# Designing a minibinder against a DUF6506 family protein

The target is a DUF6506 family protein, possibly just one domain of it. Its binding site is a largely hydrophobic face of β-strands bordered by loops, which an 83-residue minibinder meets mainly with helices 1 and 4.

Target sequence: MKRKVAFMFINGDLKEAQRAVMKTGEKGELILIGVGSYEQAVEQAGKLAEEGVVSLELCGGFGVLGHGQVVKAANGAYPVGIVRFDNHPGYDGLSGDEKWMQA

Starting binder: SMSIIELVQKLMKLSYDAYTSKSEEKFYELFREVKKNSKSKKYKLLEERGEEYMKEALEDESGDESLFFRILSFMLMFVLNYN

Co-folded model of the target and the binder:
Amino acid sequence: MKRKVAFMFINGDLKEAQRAVMKTGEKGELILIGVGSYEQAVEQAGKLAEEGVVSLELCGGFGVLGHGQVVKAANGAYPVGIVRFDNHPGYDGLSGDEKWMQA
Amino acid sequence: SMSIIELVQKLMKLSYDAYTSKSEEKFYELFREVKKNSKSKKYKLLEERGEEYMKEALEDESGDESLFFRILSFMLMFVLNYN
């Protein structure tokens, strides 16, 4: 049985979630997930629970509140890690929450 | 031209190959590809921090995927436009 790990990135140009899969030799399978919003990220996290992933890692584009939403959606089925930047170089110092959570 | 998912997938493979092989040559191939596709002109940051990640990866004995994901996320920040 393949060991499945997911990695998710966020990019506002994506209108819908997209996926790719890369085989990792000794580690099995890495599922790449691109989303365009926190709403799409939450939907994908729910689906991953049914796919038997051992973990999900979020890219540094997610903010603290975004990470929390994804953790909630995973609902204890798998751990959700995140690469955190205190100041995101791609956002000129803004957080992912400031970018992806509009008032 | 390459879609964003195709670009990220390519960089993910380059990062994974560089990390798992512990090859300086593959790390420099990764850096060139990131620079080629970069939305940022912070090339000095890429070069300096990229070399620090390379050194850390070459010395890593754990096999822990966390360093790989940190490297990948760092590389992606240069090519993703979070608009």
């Amino acid at each position: 049985m393949k060991r499945k790990v997911a990695f998710m990135f966020i990019n506002g140009d994506l209108k819908e979630a997209q996926r790719a899969v890369m085989k990792t030799g000794e580690k099995g399978e890495l599922i790449l997930i691109g989303v365009g919003s926190y709403e799409q990220a939450v939907e994908q996290a729910g689906k991953l629970a049914e796919e038997g992933v051992v973990s999900l890692e979020l890219c540094g584009g997610f903010g603290v509140l975004g990470h929390g939403q994804v953790v909630k959606a995973a609902n204890g089925a798998y751990p959700v890690g995140i690469v955190r930047f205190d100041n995101h170089p791609g956002y000129d110092g803004l957080s992912g929450d400031e970018k992806w959570m509009q008032a | 031209s390459m879609s964003i998912i195709e670009l990220v997938q390519k960089l993910m493979k380059l990062s994974y190959d560089a990390y798992t092989s512990k090859s300086e040559e593959k790390f420099y191939e990764l850096f060139r590809e990131v620079k080629k596709n970069s939305k940022s002109k912070k090339y000095k940051l890429l070069e300096e921090r990229g070399e620090e990640y390379m050194k850390e990866a070459l010395e890593d004995e754990s096999g822990d995927e966390s360093l790989f994901f940190r490297i990948l996320s760092f590389m992606l920040m240069f090519v993703l436009n979070y608009n």

Every structure and binding effect here is predicted by computer, not measured. Mutations are always in the binder, and each mutant is built on and compared with the best design so far, called the template.

## Helix 4 and the central strands

What do Glu65Tyr, Leu76Met and Asn83Lys do together?

Result: Predicted binding is unchanged. Position 65 gives up its salt bridge to target Arg3, Met76 adds target Phe9 to the existing Phe7 contact, and Lys83 finds no steady partner. These effects may be small or may cancel.

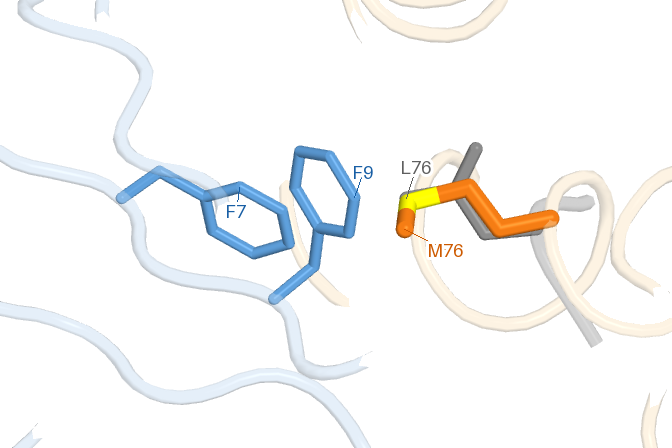
Leu76Met beside target Phe7 and Phe9, with the old side chain gray, the new one orange and target residues blue. These views use one predicted model apiece and draw its polar contacts as dashes; the discussion ignores those that don't recur across predictions.

How does Phe69Gln fare?

Result: Computed binding drops sharply. Phe69 rests on target Val5, Phe7, Leu30 and Glu57, while glutamine keeps only Glu57. A polar amide is probably a poor cover for this greasy patch.

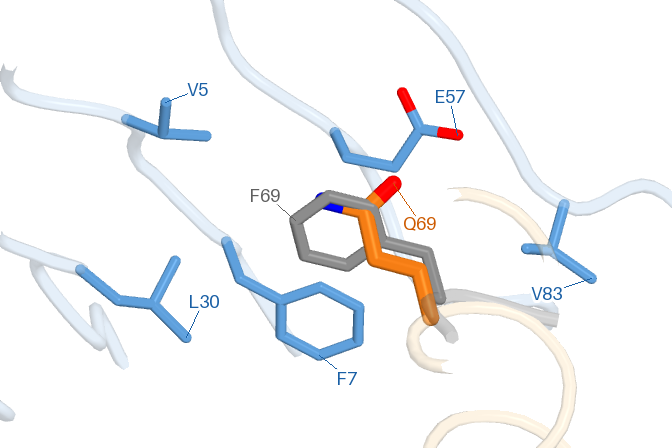
Phe69Gln with target Val5, Phe7, Leu30 and Glu57.

What about Phe69Ile?

Result: Predicted binding is again greatly reduced. Isoleucine is hydrophobic and keeps every partner except target Val5, which suggests that the ring's reach and flat shape matter too.

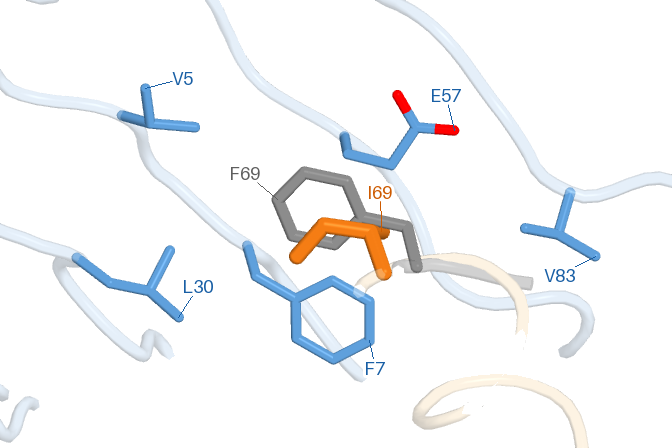
Phe69Ile with target Val5, Phe7, Leu30 and Glu57.

What happens next door with Phe68Val?

Result: Computed binding goes down. The shorter valine loses target Leu30, and helix 1 rearranges some contacts. Phe68 may both cover the leucine and brace the binder.

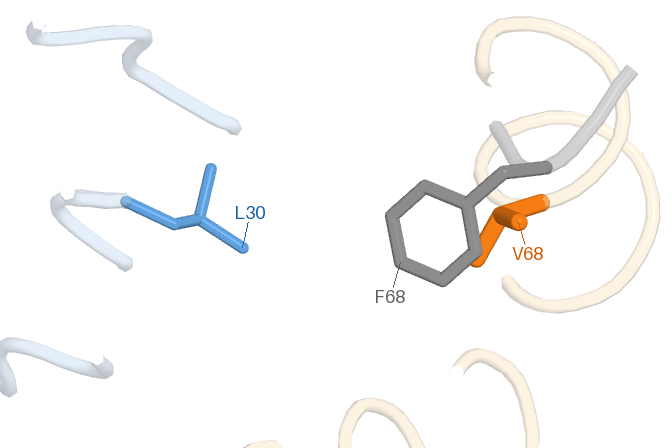
Phe68Val with target Leu30.

How do Met12Trp, Phe69Met and Leu80His combine?

Result: This mutant comes out far behind in the prediction. Trp12 adds target Ile31, but Met69 loses target Leu30, and His80 only grazes target Phe9, where leucine packed. Replacing Phe69 is a likely contributor, though the three effects cannot be separated.

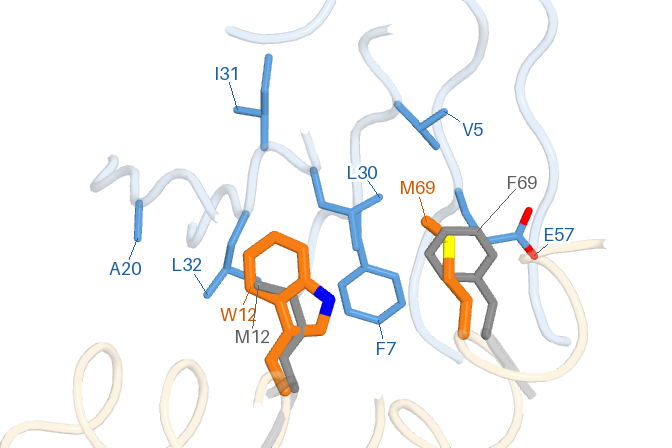
Phe69Met and Met12Trp with target Val5, Phe7, Leu30, Ile31 and Leu32.

## Around the rim of the site

What follows from Met12Leu, Tyr82Phe and Asn83Ser?

Result: Predicted binding holds steady. Leucine keeps methionine's partners, target Met22, Leu30 and Leu32. Phe82 retains target Tyr91, trading His88 and a backbone hydrogen bond to Lys99 for packing on Lys99 and Trp100. Ser83 has no lasting contact.

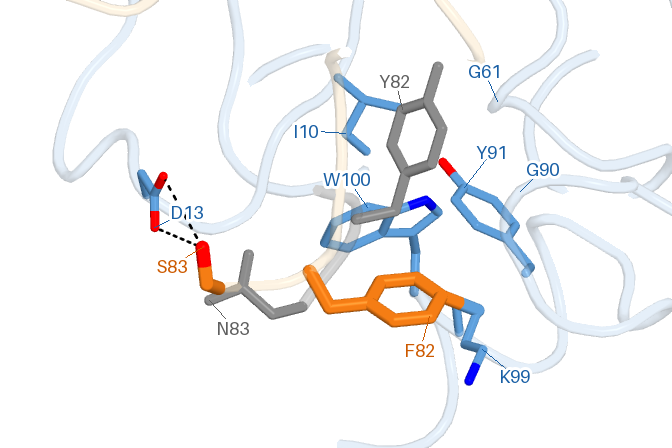
Tyr82Phe and Asn83Ser near target Tyr91, Lys99 and Trp100.

What does Ser73Arg do?

Result: It is predicted to diminish binding. Serine hydrogen-bonds to the backbone of target Gly60. Arginine instead bonds to the backbone of target Leu58, forms a salt bridge with Glu57 and adds packing on Phe7 and Cys59. Burying a bulky, charged group may cost more than these contacts repay.

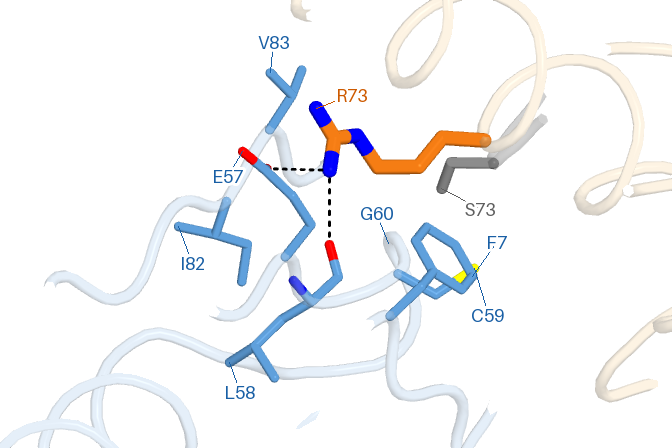
Ser73Arg with target Phe7, Glu57, Leu58, Cys59 and Gly60.

And Tyr16Lys, on helix 1?

Result: Computed binding falls steeply. Tyrosine lies across target Met22 and Thr24, whereas lysine holds only Met22, and several contacts elsewhere disappear. The broad ring probably helps seat this edge of the binder.

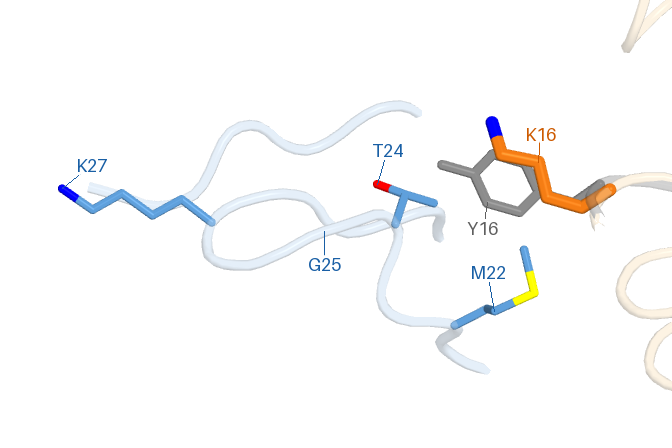
Tyr16Lys with target Met22 and Thr24.

What is the effect of Gly63Asp?

Result: The prediction shows no real change in binding. Neither residue at this loop position steadily contacts the target. Binder Ser73 loses its hydrogen bond to target Gly60, apparently at little cost.

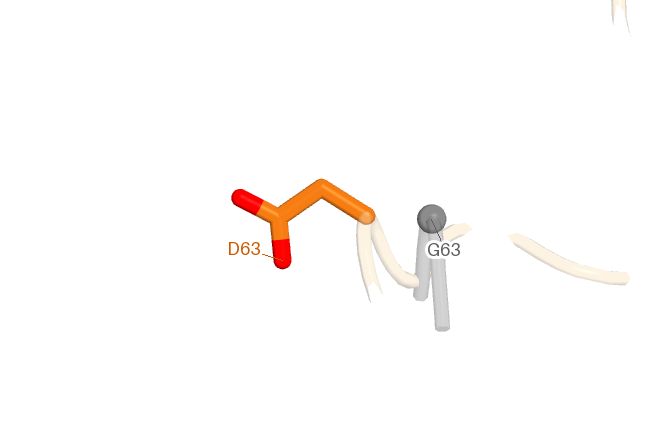
Gly63Asp, with no target residue close enough to draw.

How do Lys13Met, Leu72Phe and Tyr82Asn perform?

Result: Predicted binding is reduced. Positions 13 and 72 keep their respective partners, target Met22 and Phe7, while Asn82 loses target His88. That contact also vanishes in the neutral mutant containing Tyr82Phe, so the contacts offer no clear explanation.

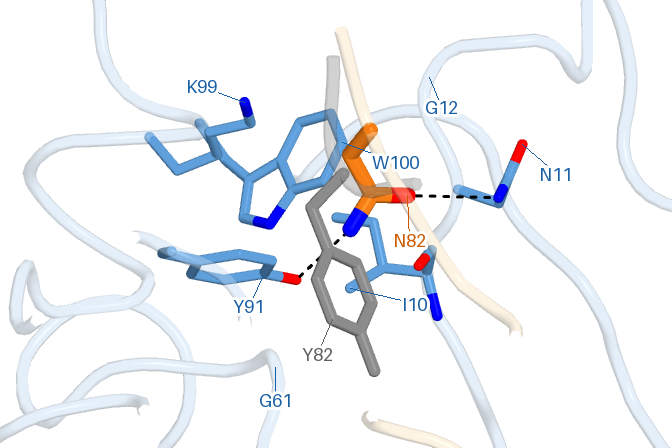
Tyr82Asn near target Tyr91, Lys99 and Trp100.

## Helices 1 and 4 across the strands

What comes of Phe68Val, Phe69Trp and Asn81Ala?

Result: The combination is expected to hurt binding. Val68 loses target Leu30, Trp69 misses target Val5, and Ala81 lacks the backbone hydrogen bond to target Asn11. Phe68Val is unfavorable alone, so tryptophan's own effect remains uncertain.

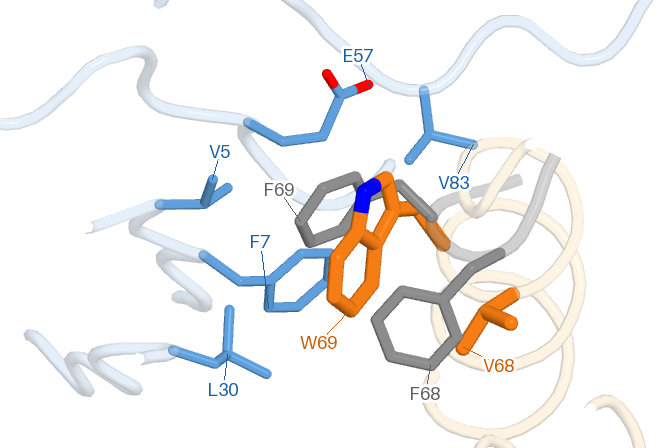
Phe69Trp and Phe68Val with target Val5, Phe7, Leu30 and Glu57.

What about Gln9Phe, Ser23Asp and Leu46Phe?

Result: Predicted binding is improved, and all three mutations enter the template. Glutamine packs only on target Ala20, while phenylalanine also reaches Val21, Met22 and Leu32. Positions 23 and 46 make no steady target contact. Wider hydrophobic coverage is a plausible cause, but no mutant isolates it.

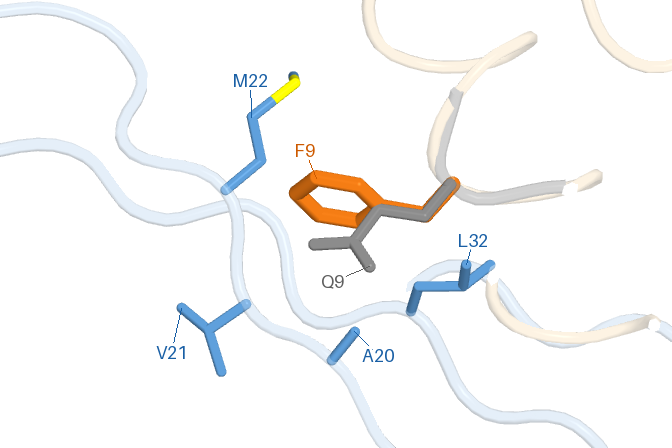
Gln9Phe with target Ala20, Val21, Met22 and Leu32.

How does this template respond to Phe9Leu, Asp17Glu and Asn83Ser?

Result: Computed binding stays level, although the binder shifts on the target. Leu9 keeps target Ala20 and Leu32 but releases Val21 and Met22. Glu17 has no steady partner, and Ser83 just brushes target Asn11. A ring at position 9 thus seems optional in this setting.

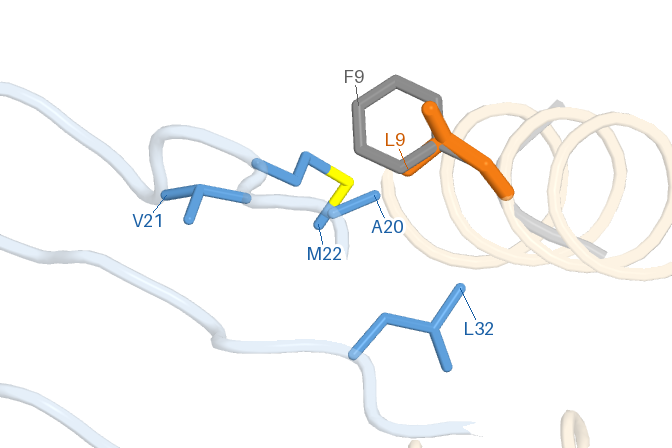
Phe9Leu with target Ala20, Val21, Met22 and Leu32.

## The end of helix 4 and the target loops

What does Asn81Tyr bring?

Result: Computed binding goes up, and this mutant becomes the template. In the preceding template, asparagine packs only on target Tyr91. Tyrosine adds target Ile10, Cys59 and Gly61 and hydrogen-bonds to the Ile10 backbone, while binder Ser73 regains its bond to target Gly60. A ring with a polar tip seems well suited to a recess lined by both side chains and backbone.

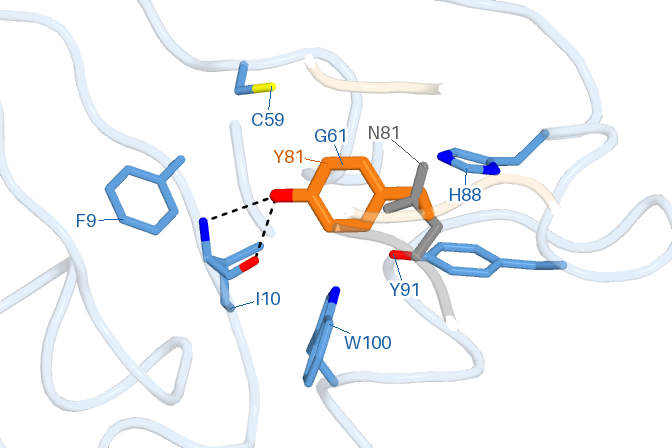
Asn81Tyr with target Ile10, Cys59, Gly61 and Tyr91.

How do Phe9Leu, Phe74Asn and Tyr81His fare?

Result: They come out behind in the prediction. Leu9 again covers less of the target, and Asn74 keeps target Phe85. His81 contacts target His88 and hydrogen-bonds to Tyr91, but abandons Ile10, Cys59 and Gly61. Leaving that recess may explain the decline, though the other mutations could contribute.

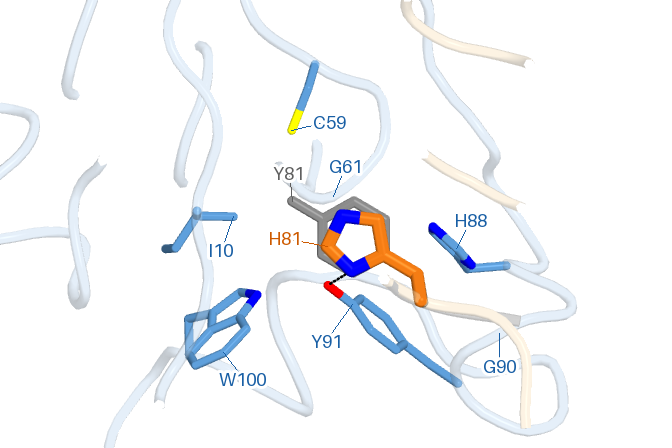
Tyr81His with target Ile10, Cys59, Gly61, His88 and Tyr91.

## The start of helix 4 and its neighbors

What happens with Glu65Ser?

Result: Predicted binding is unaffected. Serine loses the salt bridge to target Arg3 and makes no steady replacement contact. Water may compete for these charges, leaving the pair worth little.

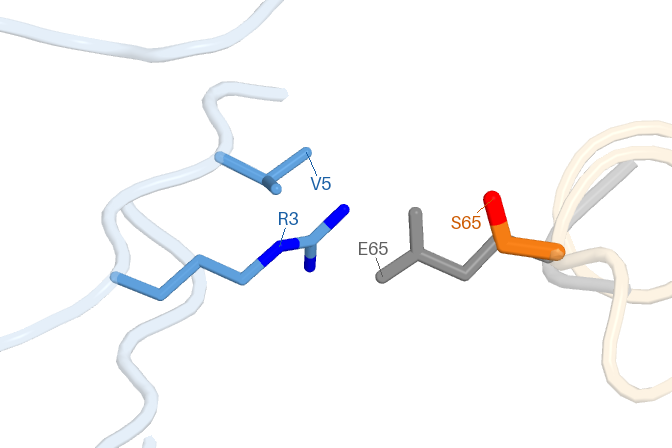
Glu65Ser with target Arg3 and Val5.

What do Tyr16Arg, Glu65Trp and Phe68Val do together?

Result: They are predicted to diminish binding greatly. Arg16 only skims target Met22, Lys23 and Thr24, and Val68 loses target Leu30. Trp65 trades its position's salt bridge for packing on target Met22 and Thr24. The decline fits the earlier single mutants at positions 16 and 68, without apportioning the blame.

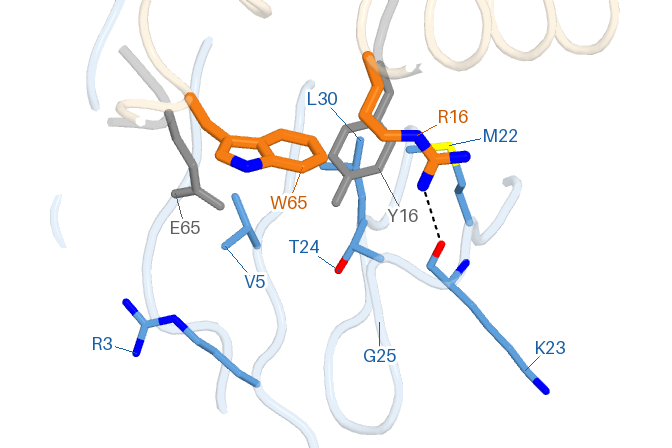
Tyr16Arg and Glu65Trp with target Arg3, Met22, Lys23 and Thr24.

And Phe69Lys?

Result: Computed binding goes down by a wide margin. Lysine packs on target Glu57 but leaves Val5, Phe7 and Leu30. An opposite charge nearby apparently cannot make up for the lost hydrophobic cover.

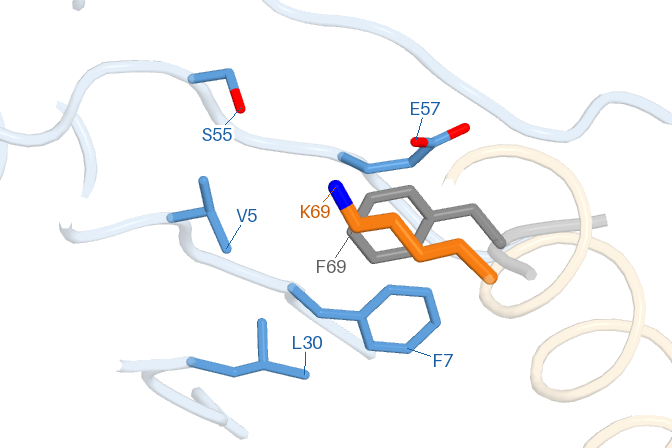
Phe69Lys with target Val5, Phe7, Leu30 and Glu57.

## The complete interface

The best design carries Gln9Phe, Ser23Asp, Leu46Phe and Asn81Tyr. Its predicted binding is far better than the starting binder's, and its interface is modelled with confidence.

Final binder: SMSIIELVFKLMKLSYDAYTSKDEEKFYELFREVKKNSKSKKYKLFEERGEEYMKEALEDESGDESLFFRILSFMLMFVLYYN

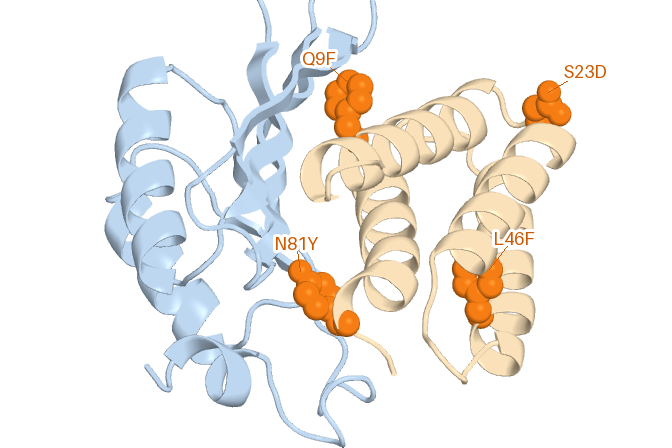
The final complex, with the target pale blue, the binder pale orange and side chains that differ from the start as orange spheres.

## What this target wants from a binder

The predictions favor broad hydrophobic coverage of the strands. Binder Phe69, over target Val5, Phe7 and Leu30, outperforms every replacement tried alone. Phe68 beside target Leu30 and Tyr16 across target Met22 and Thr24 also appear to need their rings. At binder position 81, the preference is tyrosine, which combines packing with a hydrogen bond to the target Ile10 backbone.

Binder positions 9 and 12 seem to suit hydrophobic side chains with some latitude: phenylalanine or leucine at 9, methionine or leucine at 12, judging from combined mutants. Positions 63, 65 and 83 look tolerant, and the salt bridge to target Arg3 appears dispensable.

The predictions argue against shrinking binder Phe68 or Phe69, putting polar or charged groups at 69, replacing Tyr16 with a flexible positive side chain, or swapping the small Ser73 for arginine, even though that adds contacts.